# Designing a nanobody against a DprA winged helix domain

A methionine sits on a helix in the middle of this site, with greasy and aromatic side chains on one side and acidic ones on the other. The target is a DprA winged helix domain-containing protein from Eubacteriales, possibly just one domain of it. All structures and binding changes here are computed, not measured.

Target: MKLPNKITSYSESSISKFPPILKVLREGEKSPIELYEKAKKDKISIPEFMEVIDALYALGKIDLNGEGKLYYVTRD

Starting nanobody: QVQLVESGGGLVQPGGRLRLSCAASGFTISNYNAQWYRQSPGTERELVAAIGARINFIDYGDSVKGRFTISRDNAKTTVYLEMNSLKPEDTATYYCSALGGDTQYWGRGTQVTVSS

Backbone model:
Amino acid sequence: MKLPNKITSYSESSISKFPPILKVLREGEKSPIELYEKAKKDKISIPEFMEVIDALYALGKIDLNGEGKLYYVTRD
Amino acid sequence: QVQLVESGGGLVQPGGRLRLSCAASGFTISNYNAQWYRQSPGTERELVAAIGARINFIDYGDSVKGRFTISRDNAKTTVYLEMNSLKPEDTATYYCSALGGDTQYWGRGTQVTVSS
């Protein structure tokens, strides 16, 4: 986890959007716009979506492949 | 000192075009998600366009799709908004915003007026 924990905290609304995003990516890799189109059914705004995928990327839960698609990182 | 500065606004005829620029000083905008917003007097600020930093994501507000294009320069130090087929309804103050993690920066805005 690379987030500072001195005086800052996660947005609760952004964290609540992690499971729906990861659920979509469990089905297979998606381009960012494809992922957004599926995720907006859960009432995620564009700026919120951008922050959620950046956060998941920073946490190592998703990554980019060589074609610019996002995929769920599976680890032991 | 950290600043975003918008430029390129002005008065233009309907059907015309403008290119807005957003430059950062005091930080590197290439590491930040960037957005353009606009606001007319008496209305709420609305998202116009967004472009990702590390993850390539671009999208637009419904009212400007097909007419506006958001981009970055090759060095990713400047964010642009290319506005084509301008309408009187596009008259507003346009604001650049950069967002990364917990930090959001705003510019002071540049006025775009579309009128005969």
């Amino acid at each position: 986890m690379k987030l500072p924990n001195k005086i800052t905290s996660y947005s609760e609304s952004s964290i609540s959007k992690f499971p729906p995003i990861l659920k979509v990516l469990r089905e297979g890799e998606k381009s960012p716009i494809e992922l957004y189109e599926k995720a907006k059914k859960d009432k995620i705004s564009i700026p919120e979506f951008m922050e959620v995928i950046d956060a998941l990327y920073a946490l190592g839960k998703i990554d980019l492949n060589g074609e610019g698609k996002l995929y769920y990182v599976t680890r032991d | 000192q950290v600043q975003l500065v918008e430029s390129g606004g002005g008065l233009v005829q309907p059907g015309g075009r403008l290119r807005l620029s957003c430059a950062a000083s005091g930080f590197t905008i290439s590491n930040y998600n960037a957005q353009w917003y606009r606001q007319s007097p008496g209305t709420e600020r609305e998202l116009v366009a967004a472009i990702g930093a590390r993850i390539n994501f671009i999208d637009y507000g419904d009212s400007v799709k097909g007419r506006f294009t958001i981009s970055r320069d090759n060095a990713k130090t400047t964010v642009y908004l290319e506005m084509n087929s301008l309408k009187p309804e596009d008259t507003a103050t346009y604001y650049c915003s950069a967002l990364g993690g917990d930090t959001q920066y705003w510019g002071r805005g540049t006025q775009v007026t579309v009128s005969s």

Numbering is sequential along each chain, not by an antibody scheme. Every edit is in the nanobody, and each variant is compared with the parent, the best design so far.

## Variant 1

Gly52 in CDR2 grazes target Met50, and Asp102 in CDR3 grazes target Thr8. Ile55 in CDR2 nestles among target Pro32, Ile53, Tyr57, Leu64 and Leu70. What does p.Gly52Ala/p.Ile55Leu/p.Asp102Ser do?

Result: Predicted binding is weaker. Ala52 and nanobody Gln35 rest on target Met50, and Ser102 on target Ser9, but Leu55 misses target Tyr57. Leucine's different branching may fit less well, though no edit is isolated.

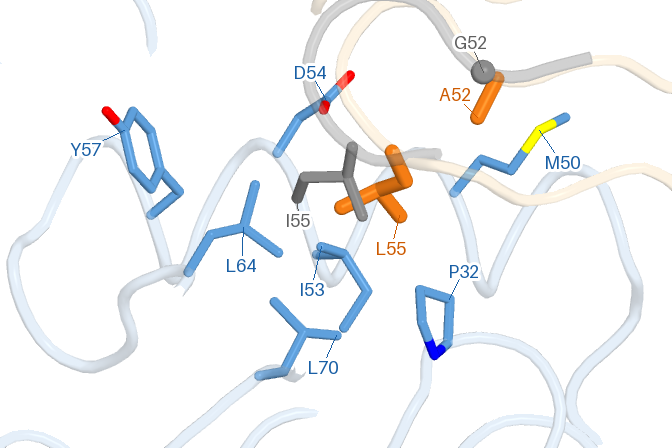
The p.Ile55Leu and p.Gly52Ala edits near target Met50, Ile53 and Tyr57, with old side chains gray, new ones orange and target residues blue. In every panel, a dashed line is a polar contact in that particular model; the discussion ignores those that don't recur across predictions.

## Variant 2

Ile55 covers a hydrophobic patch, while Asp102 has little contact. Can both shrink, as in p.Ile55Ser/p.Asp102Gly?

Result: The calculation disfavors this and finds no reliable pose. A small, polar serine probably leaves the patch uncovered.

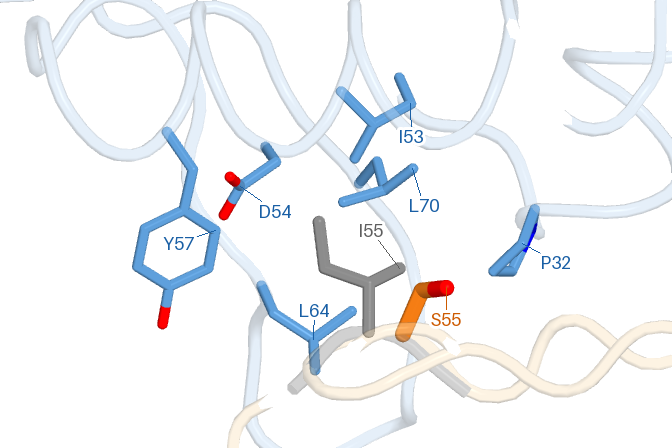
The p.Ile55Ser edit near target Pro32, Ile53 and Leu64.

## Variant 3

Asn33 in CDR1 lies against target Met50 and hydrogen-bonds to target Glu51 and Asp54. Ile58 in CDR2 brushes target Ile33. How does p.Asn33Glu/p.Ile58Phe fare?

Result: It is predicted to impair binding severely, and its placement is uncertain. Glutamate would replace a hydrogen-bond donor with a negative charge beside the target's acids, a plausible cause.

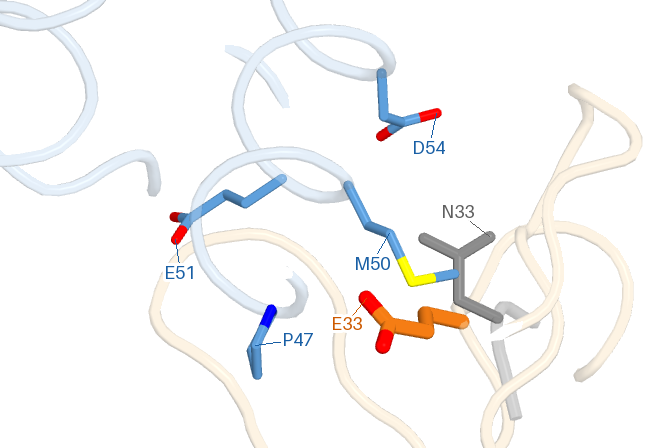
The p.Asn33Glu edit near target Met50, Glu51 and Asp54.

## Variant 4

In CDR2, Arg54 leans on target Tyr57, while Phe57 sits among target Pro32, Ile33, Tyr36, Ile46, Phe49 and Met50. What follows from p.Arg54Val/p.Phe57Ile?

Result: The predicted effect is negative. Both new residues keep the old partners. Nanobody Ala50 gains target Ile46, Asp102 gains target Ser9, and Asp59 escapes the like charge of target Glu37. The contacts do not explain the loss, though isoleucine may fill the pocket less fully than a ring.

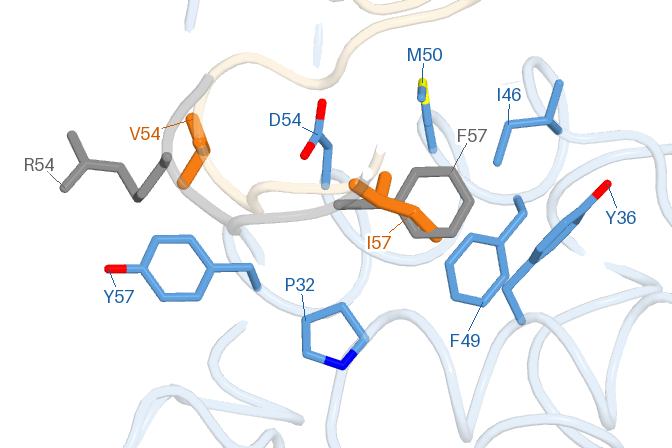
The p.Phe57Ile and p.Arg54Val edits near target Tyr36, Phe49 and Tyr57.

## Variant 5

Asn33 bonds to the target's acids, Leu99 in CDR3 rests against target Glu51, and Asp102 skims target Thr8. What about p.Asn33Leu/p.Leu99Asn/p.Asp102Gln?

Result: Predicted binding is much weaker, with no dependable model of the complex. Leucine is near asparagine in size but cannot make its side-chain hydrogen bonds, which may matter most.

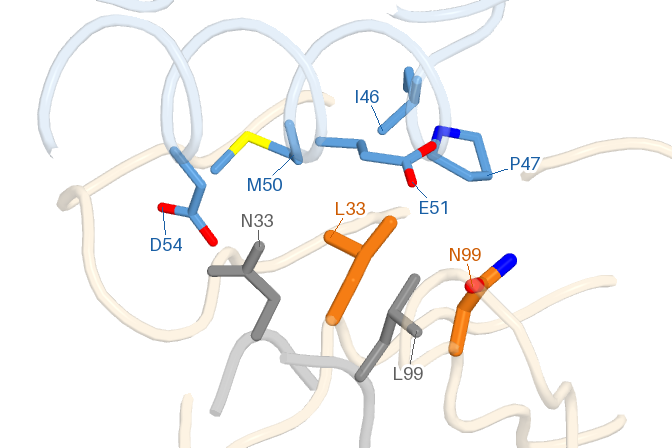
The p.Asn33Leu and p.Leu99Asn edits near target Met50, Glu51 and Asp54.

## Variant 6

Arg54 still meets target Tyr57, and Phe57 occupies the pocket beside target Phe49. How does p.Arg54Phe/p.Phe57Ile compare?

Result: It is predicted to be strongly deleterious, and no convincing pose emerges. Only position 54 differs from variant 4, so alongside Ile57, phenylalanine does worse there than valine. Its rigid bulk may be hard to accommodate.

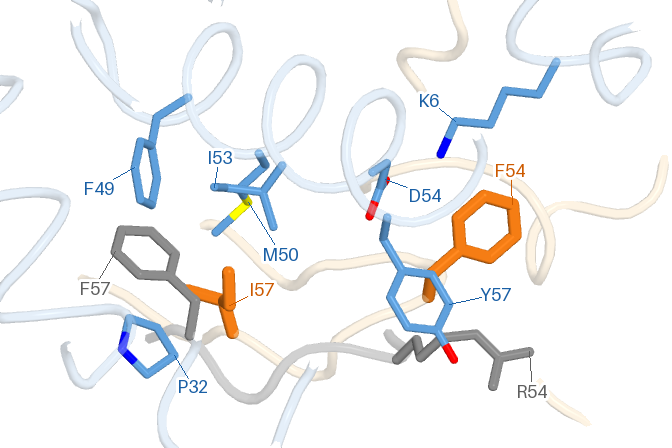
The p.Phe57Ile and p.Arg54Phe edits near target Phe49, Asp54 and Tyr57.

## Variant 7

Asn33, Gly52 and Phe57 all reach target Met50, the glycine only faintly. What happens with p.Asn33Leu/p.Gly52Asp/p.Phe57Leu?

Result: The calculation strongly disfavors it and cannot settle on a pose. Lost hydrogen bonds, a charge beside methionine and a missing ring could each contribute.

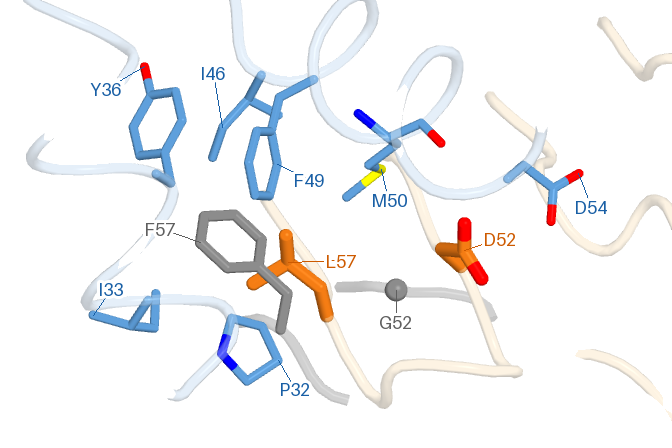
The p.Phe57Leu and p.Gly52Asp edits near target Phe49, Met50 and Asp54.

## Variant 8

Asn33 has acidic partners on the target, and Phe57 has hydrophobic ones. Where does p.Asn33Ile/p.Phe57Asp lead?

Result: The predicted effect is large and negative, and the binding mode is unresolved. Both swaps seem mismatched: isoleucine offers the acids no donor, and burying aspartate is costly.

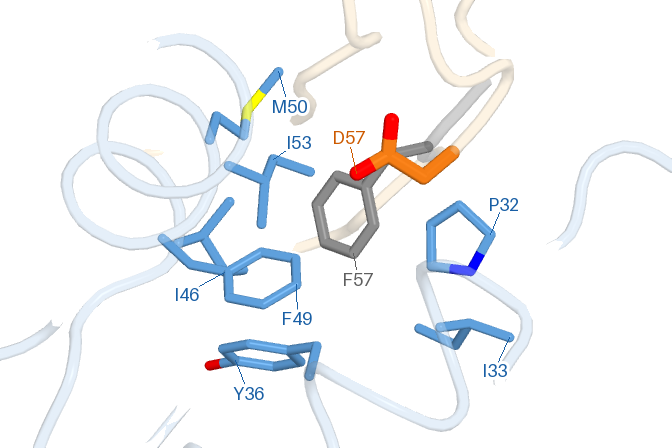
The p.Phe57Asp edit, overlaid on the parent's pose, near target Tyr36, Ile46 and Phe49.

## Variant 9

In CDR2, Gly52, Asn56 and Ile58 lightly touch target Met50, Pro32 and Ile33, respectively. What does p.Gly52Ala/p.Asn56Asp/p.Ile58Ser bring?

Result: It is predicted to improve binding, and all three edits enter the parent. Ala52 settles against target Met50, Asp56 stays marginal, and Ser58 has no lasting contact. Ile55 loses target Tyr57, so that contact appears dispensable. The added methyl may help, but Ala52 also appears in the disfavored variant 1 and cannot take sole credit.

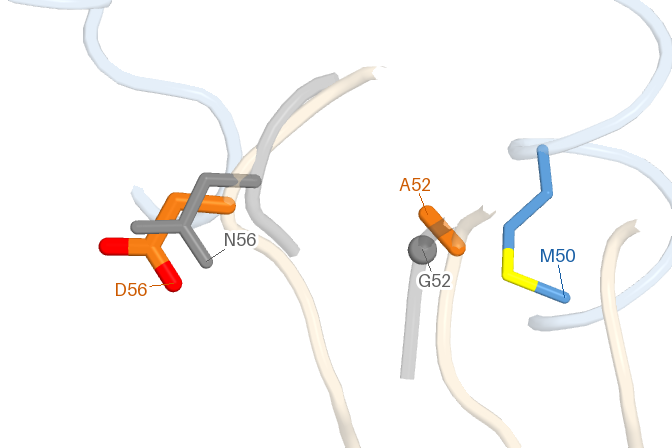
The p.Gly52Ala and p.Asn56Asp edits, shown with target Met50.

## Variant 10

Leu99 lies against target Glu51, and Asp102 now rests on target Ser9. What is the effect of p.Leu99Met/p.Asp102Ala?

Result: It is predicted to be neutral, so the parent stays. Met99 keeps the same partner, and Ala102 meets target Tyr10. Asn33 and the Gly101 backbone lose their hydrogen bonds to target Glu51, suggesting these contribute little.

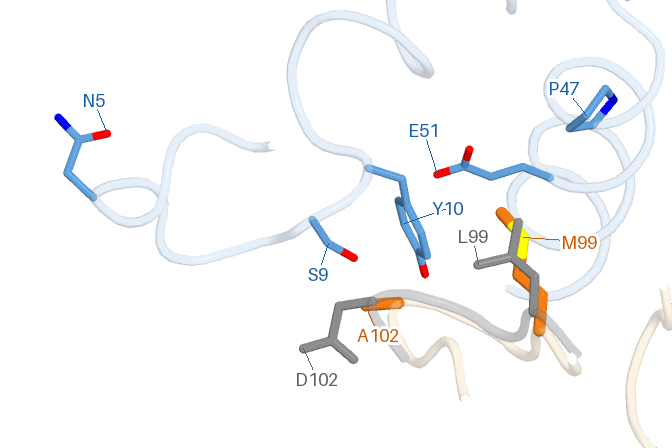
The p.Leu99Met and p.Asp102Ala edits near target Ser9, Tyr10 and Glu51.

## Variant 11

Asn33 bonds to target Glu51 and Asp54, Gly101 in CDR3 bonds to that glutamate through its backbone, and Asp102 contacts target Ser9. How does p.Asn33Leu/p.Gly101Trp/p.Asp102Leu do?

Result: Predicted binding falls sharply, and no pose is trustworthy. Losing Asn33 is again a suspect, although tryptophan could also crowd the loop.

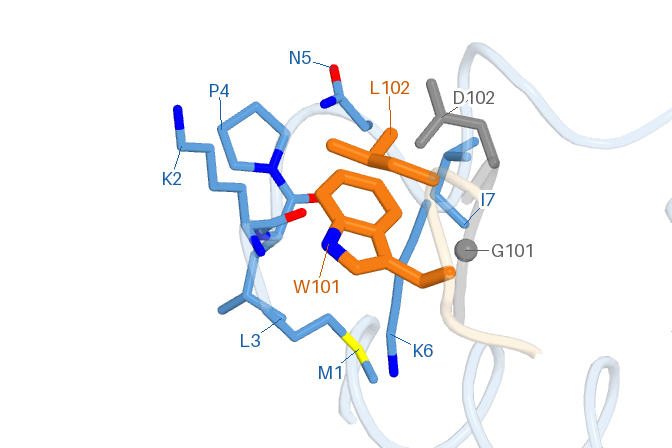
The p.Gly101Trp and p.Asp102Leu edits, overlaid on the parent's pose, with target residues Met1 to Ile7.

## Variant 12

Ile55 contacts target Pro32, Ile53 and Leu64, and Phe57 fills the neighboring pocket. What comes of p.Ile55Trp/p.Phe57Arg?

Result: This is predicted to impair binding greatly, leaving the docking uncertain. Arginine's charge probably suits the hydrophobic pocket poorly, and tryptophan cannot be judged separately.

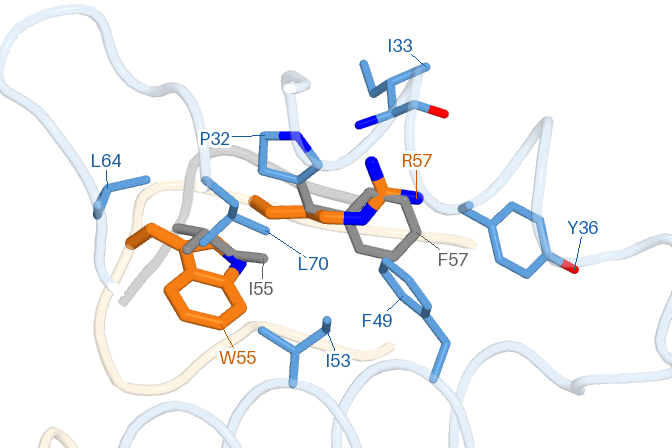
The p.Phe57Arg and p.Ile55Trp edits near target Tyr36, Phe49 and Ile53.

## Variant 13

In CDR3, Gly100 just reaches target Glu51, and Asp102 sits against target Ser9. Does p.Gly100Arg/p.Asp102Ile make a difference?

Result: Predicted binding is essentially unchanged, and the parent stays. Arg100 only brushes target Glu51, forming no salt bridge, while Ile102 keeps target Ser9. This edge of the interface seems tolerant.

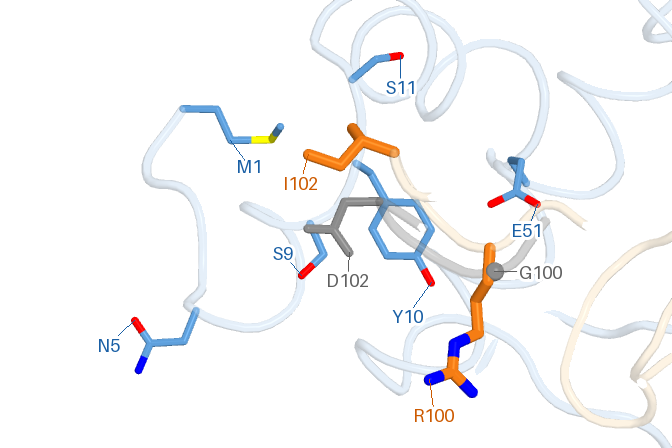
The p.Asp102Ile and p.Gly100Arg edits near target Ser9, Tyr10 and Glu51.

## Variant 14

Ile55 covers target Pro32, Ile53 and Leu64, while Leu99 leans on target Glu51. What does p.Ile55Tyr/p.Leu99Ala change?

Result: The calculation favors it, and it becomes the parent. Tyr55 keeps the same partners, while Ala99 makes no steady contact. The hydrogen bonds from Asn33 and Gly101 to target Glu51 vanish, and Ala52 loosens from target Met50. The contact pattern does not explain the gain. The ring may cover the patch better, or the smaller residue 99 may ease the fit.

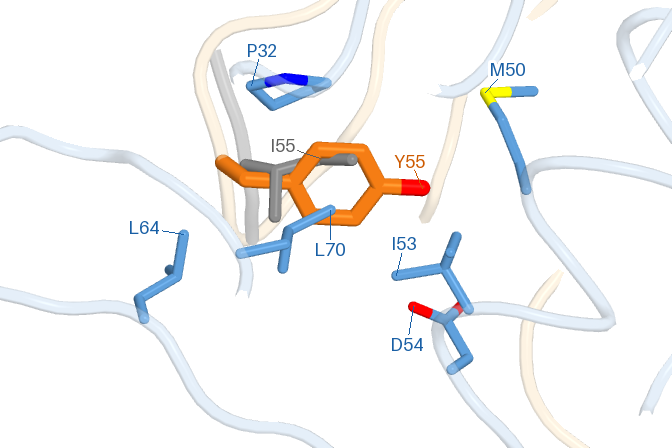
The p.Ile55Tyr edit near target Pro32, Ile53 and Leu64.

## Variant 15

Ala52 now only grazes target Met50, and Gly101 skims target Ser9 and Tyr10. How is p.Ala52Trp/p.Gly101His received?

Result: Predicted binding is far weaker, and the nanobody adopts a different pose. Trp52 lies on target Pro32, Ile33, Ile46 and Met50, while His101 brushes target Pro47 and Glu51. Tryptophan takes surface that Phe57 uses in the parent, suggesting it is too large for the original arrangement.

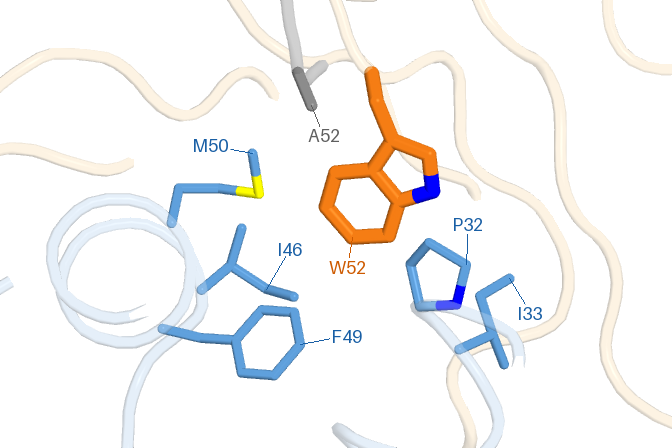
The p.Ala52Trp edit near target Pro32, Ile33, Ile46 and Met50.

## Variant 16

Asn33 rests on target Met50 and bonds to target Asp54, with Ala52 at the methionine's edge. What about p.Asn33Pro/p.Ala52Ile?

Result: It is strongly disfavored by the calculation, with no credible pose. Proline cannot donate a hydrogen bond and constrains the backbone, while isoleucine may crowd the methionine.

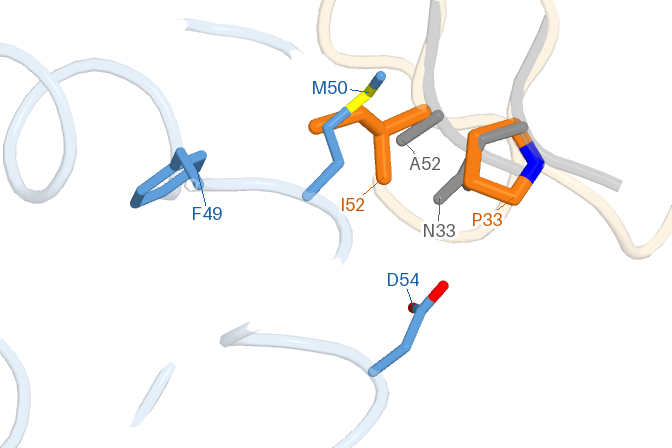
The p.Asn33Pro and p.Ala52Ile edits, overlaid on the parent's pose, near target Phe49, Met50 and Asp54.

## Variant 17

Ala52 makes slight contact with target Met50, and Asp102 lies on target Ser9. What does p.Ala52Phe/p.Asp102Gly do?

Result: It is predicted to be highly deleterious, and the complex cannot be modelled with confidence. Crowding at position 52 is again plausible, though Gly102 may also make CDR3 too flexible.

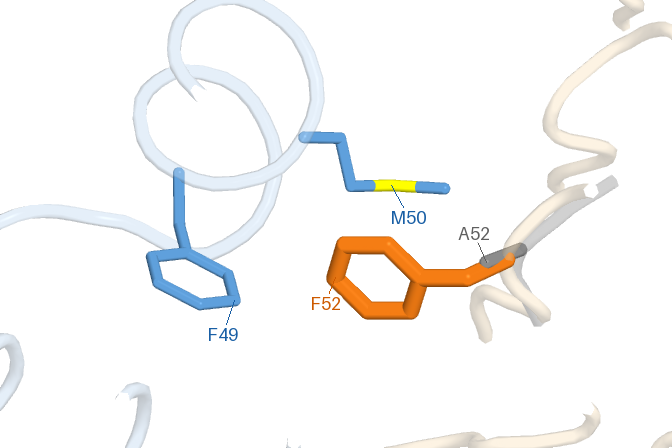
The p.Ala52Phe edit near target Phe49 and Met50.

## What the target wants

The best design is variant 14, carrying p.Gly52Ala/p.Ile55Tyr/p.Asn56Asp/p.Ile58Ser/p.Leu99Ala. Its predicted binding is far stronger than the starting nanobody's, and its modelled interface is moderately confident.

Final nanobody: QVQLVESGGGLVQPGGRLRLSCAASGFTISNYNAQWYRQSPGTERELVAAIAARYDFSDYGDSVKGRFTISRDNAKTTVYLEMNSLKPEDTATYYCSAAGGDTQYWGRGTQVTVSS

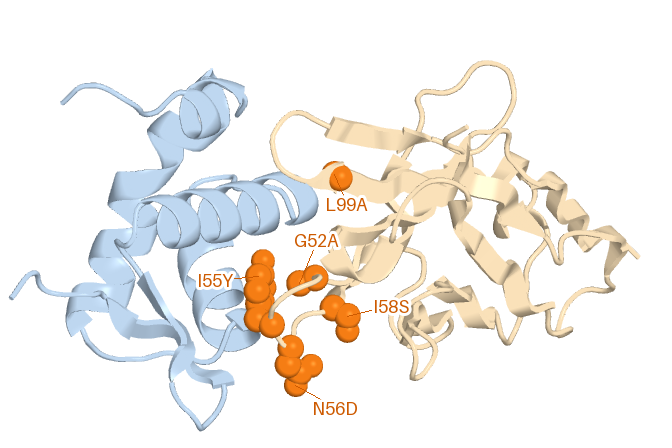
The final complex, with the target pale blue, the nanobody pale orange and side chains that differ from the start as orange spheres.

The predictions favor an interface built around target Met50, which nanobody Asn33, Gln35, Ala50 and Phe57 surround. Phe57 fills the pocket by target Tyr36 and Phe49, Tyr55 covers target Pro32, Ile53 and Leu64, and framework Leu47 rests on target Ile46 and Pro47. Target Asp54 takes a hydrogen bond from nanobody Asn33 and forms a salt bridge with nanobody Arg54.

Because edits always come in groups, preferences at single positions remain inferences. The calculations favor keeping the ring at nanobody position 57, asparagine at 33, arginine at 54, a sizeable side chain such as tyrosine at 55, and a small residue at 52. Positions 99, 100 and 102 appear more forgiving, and bonds to target Glu51 seem optional. The predictions argue against charge in the hydrophobic pocket, bulk at position 52, and any residue at 33 that cannot donate a hydrogen bond to target Asp54.